The starting design is a 123-residue nanobody modelled against a protein annotated as nitrilase/cyanide hydratase and apolipoprotein N-acyltransferase.

Target sequence, possibly a single domain: MKQSERVEQLLNLIQENPGLRICPMVDSEVVADDCYGWWVASWGEAKVEEIWNDDERVYIRSEDEDGLIEVLFDNDDDLTEEEAEKIVSSYEWEKVIAVRIHP

Starting nanobody: DVQLVESGGGLVQAGGSLRLSCAASGFLEYLILMYWGRQAPGKGREWVSGIIVRNGTTYYASSVKGRFTISRDNAKNTLYLQMNNLKPEDTALYYCATFKLIAKNSPVVHRYWGQGTQVTVSS

Here is the predicted structure of the unmutated complex.
Amino acid sequence: MKQSERVEQLLNLIQENPGLRICPMVDSEVVADDCYGWWVASWGEAKVEEIWNDDERVYIRSEDEDGLIEVLFDNDDDLTEEEAEKIVSSYEWEKVIAVRIHP
Amino acid sequence: DVQLVESGGGLVQAGGSLRLSCAASGFLEYLILMYWGRQAPGKGREWVSGIIVRNGTTYYASSVKGRFTISRDNAKNTLYLQMNNLKPEDTALYYCATFKLIAKNSPVVHRYWGQGTQVTVSS
Repeated sequence: MKQSERVEQLLNLIQENPGLRICPMVDSEVVADDCYGWWVASWGEAKVEEIWNDDERVYIRSEDEDGLIEVLFDNDDDLTEEEAEKIVSSYEWEKVIAVRIHP
Repeated sequence: DVQLVESGGGLVQAGGSLRLSCAASGFLEYLILMYWGRQAPGKGREWVSGIIVRNGTTYYASSVKGRFTISRDNAKNTLYLQMNNLKPEDTALYYCATFKLIAKNSPVVHRYWGQGTQVTVSS
């Protein structure tokens, strides 16, 4: 069973990280419209991530750090790369067990 | 919309100590990183020490590590720099600065500067 293997991976992460919040991360393609109250989806990979939500979207540090640094350079001509790295490190990153949910 | 006012600078003998203060006022929500920089005559600005507001993590330039201590009084919105074992090379205009998010959950930041306080270390 394919899903049983994914669930075992998640259980191992929970045992290794008992204080971390489990964060389901739903691919936008899962929800096609508002015609249904619930959508059935596929159980995806689980991984420990640092995330930050800015009310528009979630940022995943491992994936989005360079983009966040780029935004900083767009807004401050005097900013150094070292300063940008410190700024991004100062955001309210939350360490979570992220579980991907796919169509 | 953030005002920063430094104080505590002055003339001191080598080996001496000074404590700098930076009082923050204005719209102080969403400060994320506060720091001290310095600029010696004829030189560029040098990053000295910083503190992450949310968790208190501190950073120090290698030239001051072990001699300078940054701290913050959250209740007074005041940043401090305790400078010990001062050297003539530490002579500079010391300024505080902060990075602030424009809103709670925005990846856009603004930087605000103080005017600085002079530290002069005589040999």

All structures and binding effects here are computed, and none is measured. Numbering is sequential along each chain, with no antibody scheme.

In CDR3, F99 lies against target L79 and I87, L101 against Y91, P107 against W52, and V109 against L72 and I87. Binder N105 meets the target loop from N53 to D55, and binder R111 forms salt bridges with target D76 and E83. Outside CDR3, binder L33, W47 and Y59 gather around target K86, while binder I32, I52 and R54 cover the target stretch from S89 to E92. Each trial mutates the template, the best nanobody so far.

Trial 1 combines F to M at position 99, N to D at position 105 and S to D at position 106, and the predicted effect is strongly negative. No reliable pose emerges. Losing the ring against target L79 and I87 may hurt, as may placing acids near target D54 and D55.

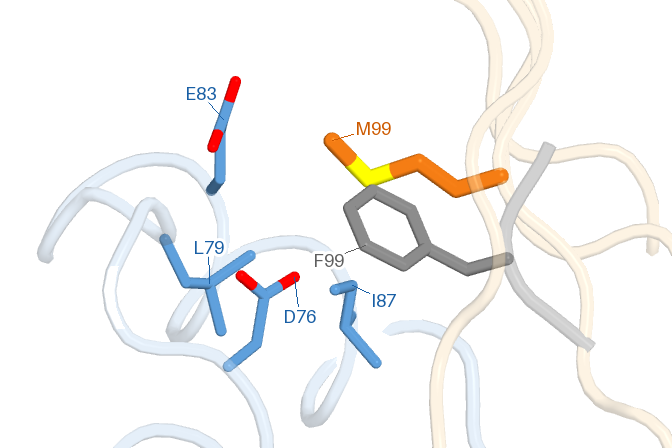
F to M at position 99, with the old side chain gray, the new one orange and target D76, L79, E83 and I87 blue. Dashes in these pictures mark polar contacts in a single prediction; the text follows the consensus of the predictions, so the two can differ.

Trial 2 pairs L to F at position 101 with R to N at position 111. The predicted effect is sharply negative, and the binder's placement becomes uncertain. Asparagine cannot form arginine's salt bridges to target D76 and E83, and phenylalanine might crowd target Y91. Either could be responsible.

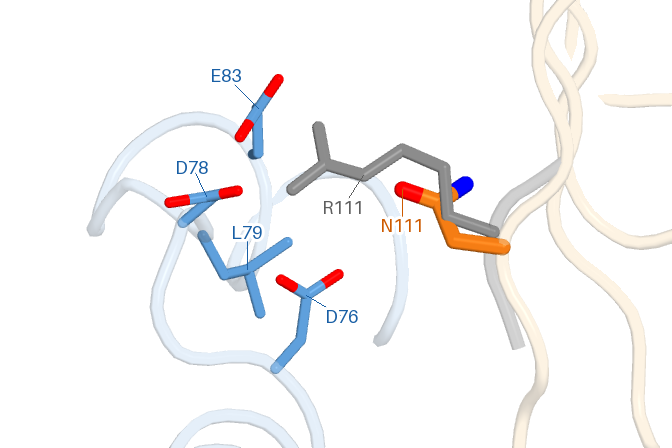
R to N at position 111, overlaid on the template's pose, with target D76, D78, L79 and E83.

In trial 3, L to Y at position 33 and I to T at position 52 have a large negative predicted effect. The original side chains rest on target K86 and on S89 and S90, respectively. Without a dependable model of the variant, excess bulk at 33 and reduced nonpolar surface at 52 remain conjectures.

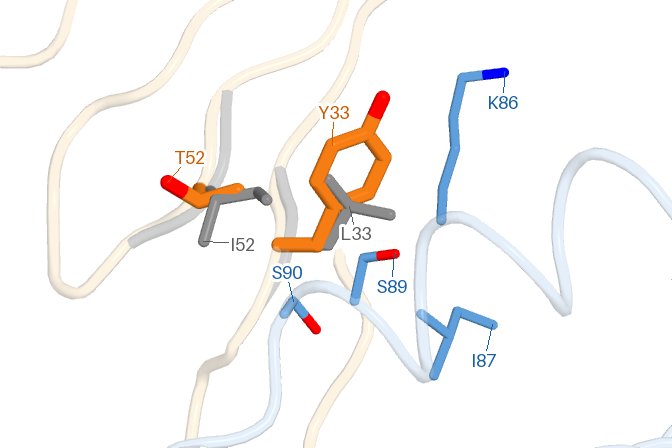
L to Y at position 33 and I to T at position 52, overlaid on the template's pose, with target K86, I87, S89 and S90.

Trial 4 makes one mutation, R to Q at position 111, whose predicted effect is strongly negative. The complex cannot be modelled with confidence. Glutamine is polar but shorter and neutral, which suggests that target D76 and E83 call for arginine's charge, its reach or both.

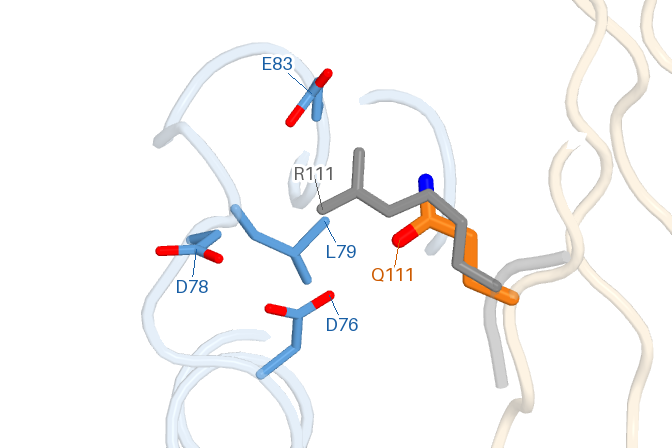
R to Q at position 111, beside target D76, D78, L79 and E83.

Trial 5 changes V to L at position 108, and the predicted effect is positive. Valine only grazes target V71 and N75, whereas leucine settles against N75, probably because its extra carbon reaches the helix. Binder P107 also gains packing and a backbone hydrogen bond with target Y91, although binder V109 leaves target L72 and binder R111 loses its bridge to target D76. This variant becomes the template.

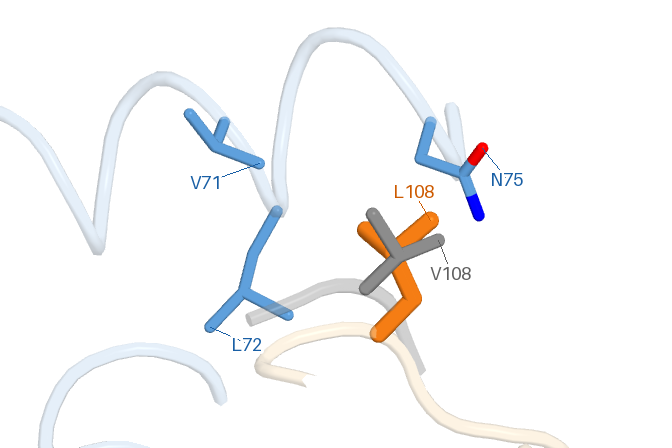
V to L at position 108, with target V71, L72 and N75.

For trial 6, P to M at position 107, the predicted effect is markedly negative. Proline sits among target W52, L68 and Y91 and makes the backbone hydrogen bond to Y91, while methionine yields no trustworthy pose. A flexible, unbranched side chain may fit this nonpolar patch less well than the compact ring.

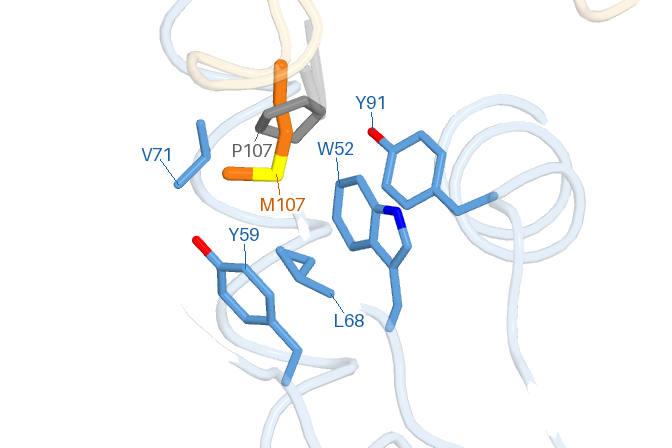
P to M at position 107, among target W52, Y59, L68, V71 and Y91.

Trial 7, F to Y at position 99, has a strongly negative predicted effect and leaves the binding geometry unresolved. The only addition is a hydroxyl on the ring that contacts target L79 and I87. That spot may lack the room or a suitable hydrogen-bond partner for it.

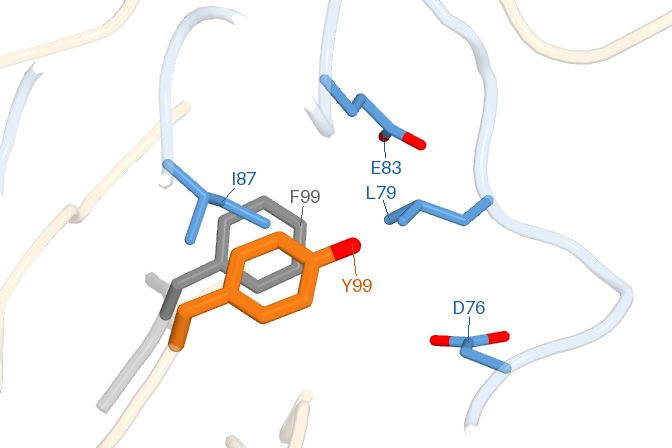
F to Y at position 99, near target D76, L79, E83 and I87.

Trial 8 changes L to G at position 101. Its predicted effect is large and negative, with no credible docking. Glycine removes the side chain that leans on target Y91 and frees the backbone, so the cost could come from lost packing or a looser CDR3.

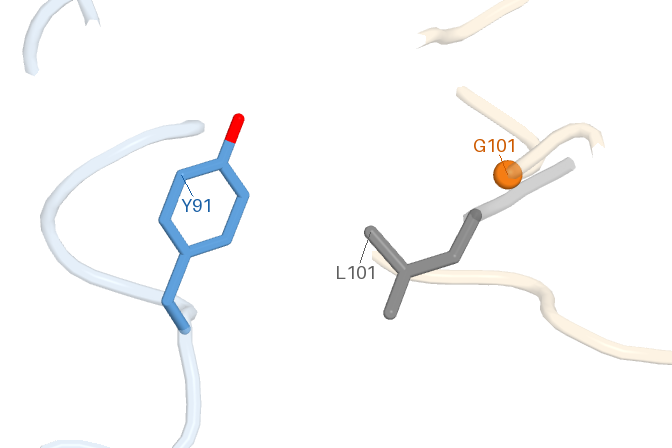
L to G at position 101, next to target Y91.

Trial 9 brings together L to Y at position 33, F to I at position 99 and S to L at position 106, with a strongly negative predicted effect. The old residues touch target K86, target L79 and I87, and, faintly, target W52, respectively. The new ones cannot be placed reliably. Isoleucine may be a poor substitute for a flat ring, but its share is not isolated.

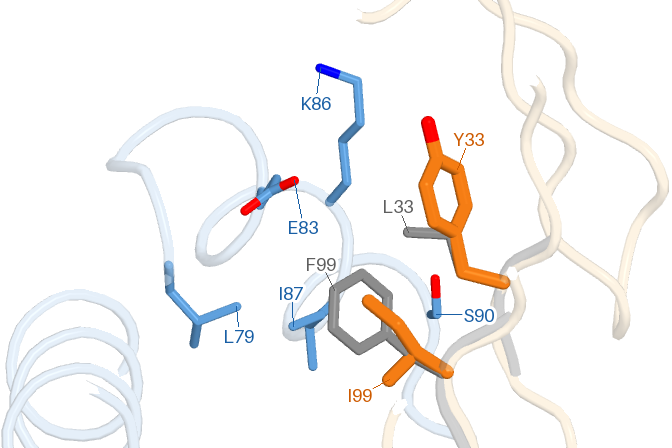
L to Y at position 33 and F to I at position 99, overlaid on the template's pose, with target L79, E83, K86, I87 and S90.

In trial 10, P to W at position 107, the predicted effect is heavily negative. No convincing arrangement replaces proline's contacts with target W52, L68 and Y91. The indole is plausibly too large, and hydrophobicity alone seems insufficient here.

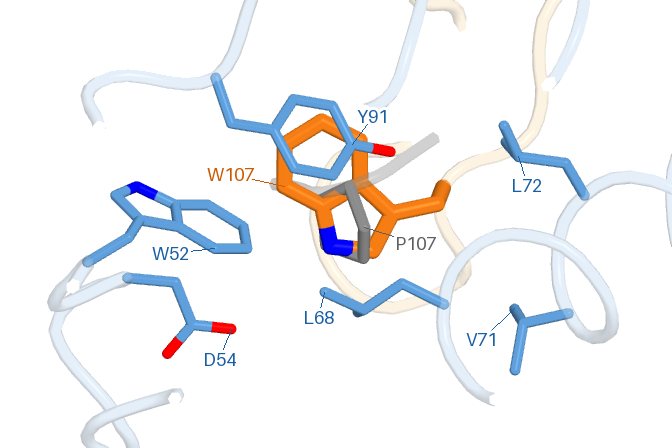
P to W at position 107, with target W52, L68, V71, L72 and Y91.

Trial 11 couples Y to N at position 35 with F to L at position 99. Together their predicted effect is strongly negative, and the pose is indeterminate. Binder Y35 only brushes target E83, so losing the ring against target L79 and I87 is a tempting explanation, though Y35 could also support the nanobody's own structure.

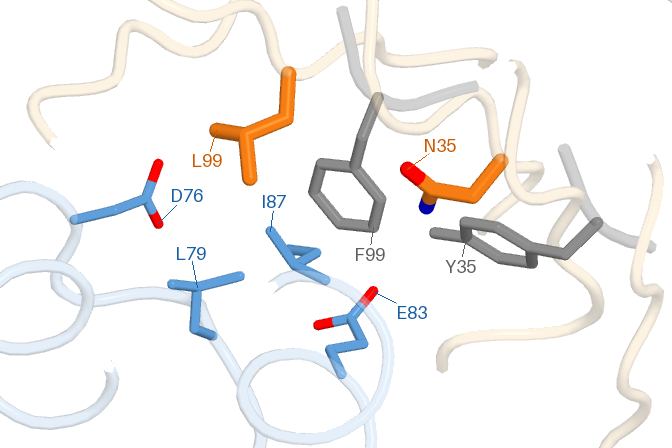
F to L at position 99 and Y to N at position 35, near target D76, L79, E83 and I87.

Trial 12 combines I to L at position 32, R to Y at position 54 and P to L at position 107. The predicted effect is positive. Binder L32 keeps target Y91 but leaves S90. Binder Y54 rests on target E92, giving up arginine's hydrogen bonds to the target backbone but removing a positive charge near target R61, which may relieve repulsion. Binder L107 loses target Y91 yet spans target W52, Y59, L68 and V71, so its branched shape appears to be accommodated. Elsewhere, binder K104 gains a salt bridge to target D55, V109 regains target L72, and L101 slips off target Y91. All three mutations enter the template, their contributions unresolved.

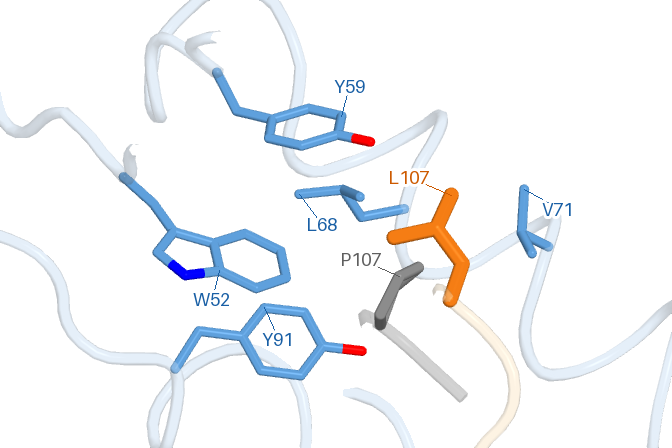
P to L at position 107, among target W52, Y59, L68, V71 and Y91.

Trial 13 makes L to I at position 32, Y to F at position 54 and Y to N at position 59, and the predicted effect is essentially neutral. Binder I32 still meets target Y91, F54 covers target Y91 and E92, and N59 touches target K86. Binder L33 also picks up target I87. The mutated positions seem tolerant, unless opposing effects cancel. The template is unchanged.

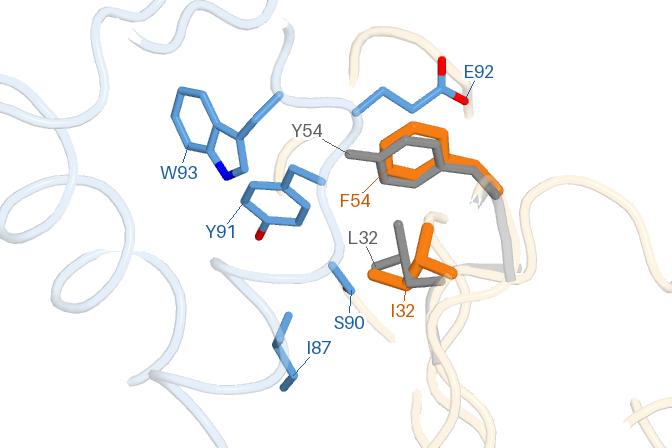
Y to F at position 54 and L to I at position 32, with target I87, S90, Y91, E92 and W93.

In trial 14, L to F at position 33, F to R at position 99 and R to L at position 111 produce a large negative predicted effect. Binder F33 merely skims target S90, and neither it nor binder W47 holds target K86. Binder R99 keeps target I87 but loses L79, while binder L111 forfeits the salt bridge to target E83. Any of these losses could contribute, and an arginine at 99 evidently does not make up for them.

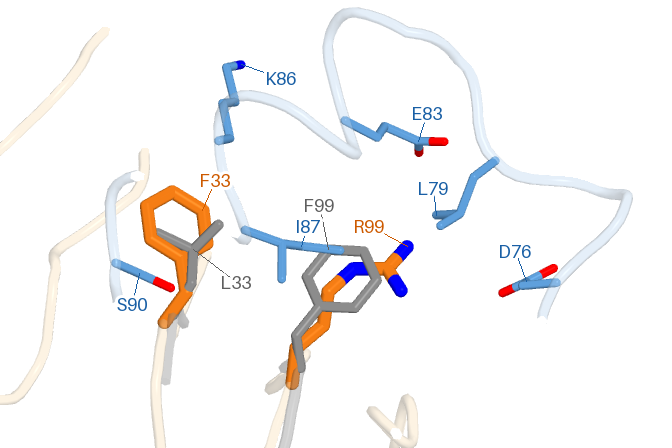
F to R at position 99 and L to F at position 33, with target L79, E83, K86, I87 and S90.

Trial 15 pairs L to V at position 31 with L to P at position 107, for a positive predicted effect. Neither residue at 31 makes lasting contact with the target. Proline recovers its packing and backbone hydrogen bond with target Y91. Binder L101 returns to that tyrosine, F99 adds target E83, and N105 gains a backbone hydrogen bond to target N53, while K104 and V109 lose packing on target D55 and L72. The contacts point to proline organizing CDR3, though an indirect role for V31 is possible. Both mutations are carried forward.

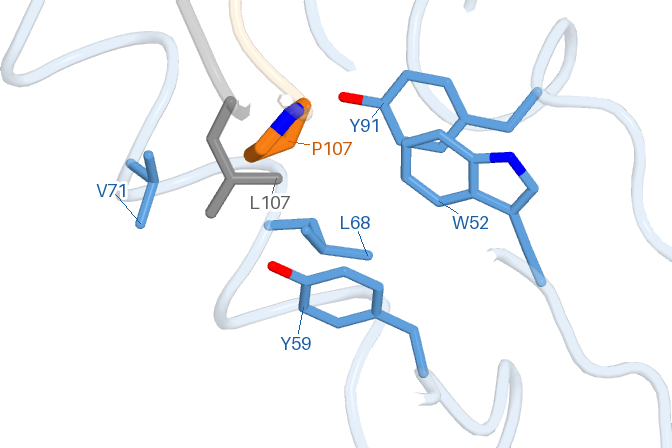
L to P at position 107, among target W52, Y59, L68, V71 and Y91.

Trial 16 changes P to Y at position 107, and the predicted effect is strongly negative. Tyrosine hydrogen-bonds to target Y59 and touches L68 and V71, but abandons W52 and Y91. Binder N105 shifts from target N53 to D54, and binder L108 leaves target N75, suggesting that the large ring displaces the surrounding loop.

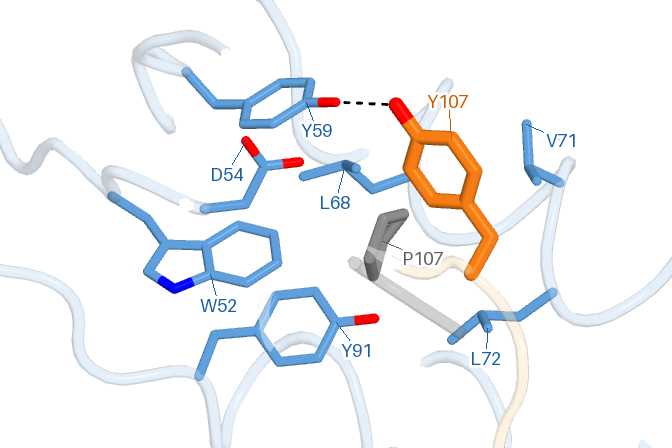
P to Y at position 107, with target W52, Y59, L68, V71 and Y91.

Trial 17 combines Y to M at position 54, K to A at position 104 and N to R at position 105. The predicted effect is negative by a wide margin. Binder M54 stays on target Y91 and E92 but loses S90 and the hydrogen bond to the Y91 backbone. Binder A104 drops the salt bridge to target D55. Binder R105 takes over that bridge but sacrifices hydrogen bonds to target N53 and E56, so pairing with D55 seems insufficient to offset the combined losses.

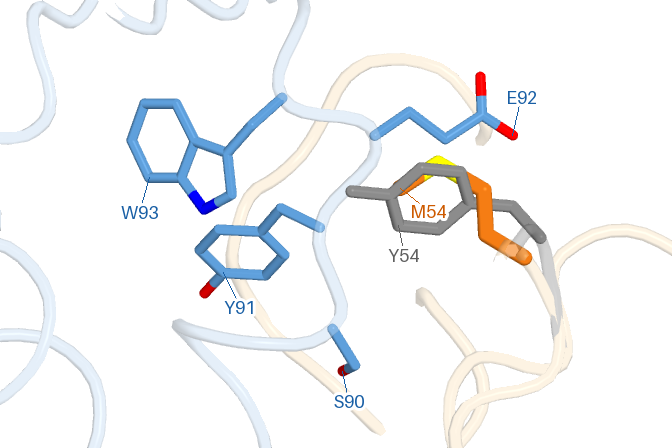
Y to M at position 54, beside target S90, Y91, E92 and W93.

The best design overall is the variant from trial 15, predicted to be far better than the start. It differs by L to V at position 31, I to L at position 32, R to Y at position 54 and V to L at position 108.

Final nanobody: DVQLVESGGGLVQAGGSLRLSCAASGFLEYVLLMYWGRQAPGKGREWVSGIIVYNGTTYYASSVKGRFTISRDNAKNTLYLQMNNLKPEDTALYYCATFKLIAKNSPLVHRYWGQGTQVTVSS

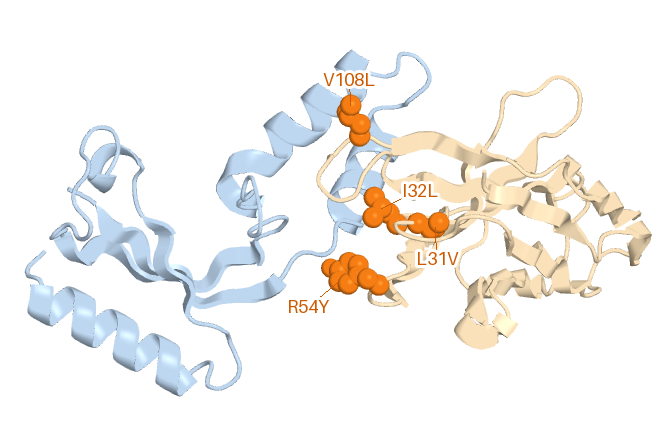
The final complex, with the target pale blue, the binder pale orange and the side chains that differ from the start as orange spheres.

The predictions favor a binder whose CDR3 fits closely against the target's helices and neighboring loops. Single mutations give the clearest support for phenylalanine at 99 against target L79 and I87, arginine at 111 opposite target E83, proline at 107 among target W52, L68 and Y91, leucine at 101 beside target Y91, and leucine at 108 reaching target V71 and N75.

Combined mutations more tentatively favor leucine at 33 against target K86, isoleucine at 52 against target S89 and S90, an uncharged aromatic at 54 over target Y91 and E92, and lysine at 104 with asparagine at 105 along the target's acidic loop. Position 32 appears to accept leucine or isoleucine. The predictions disfavor neutralizing 111, placing glycine at 101, replacing the phenylalanine at 99 even with tyrosine, and putting methionine or a large aromatic at 107.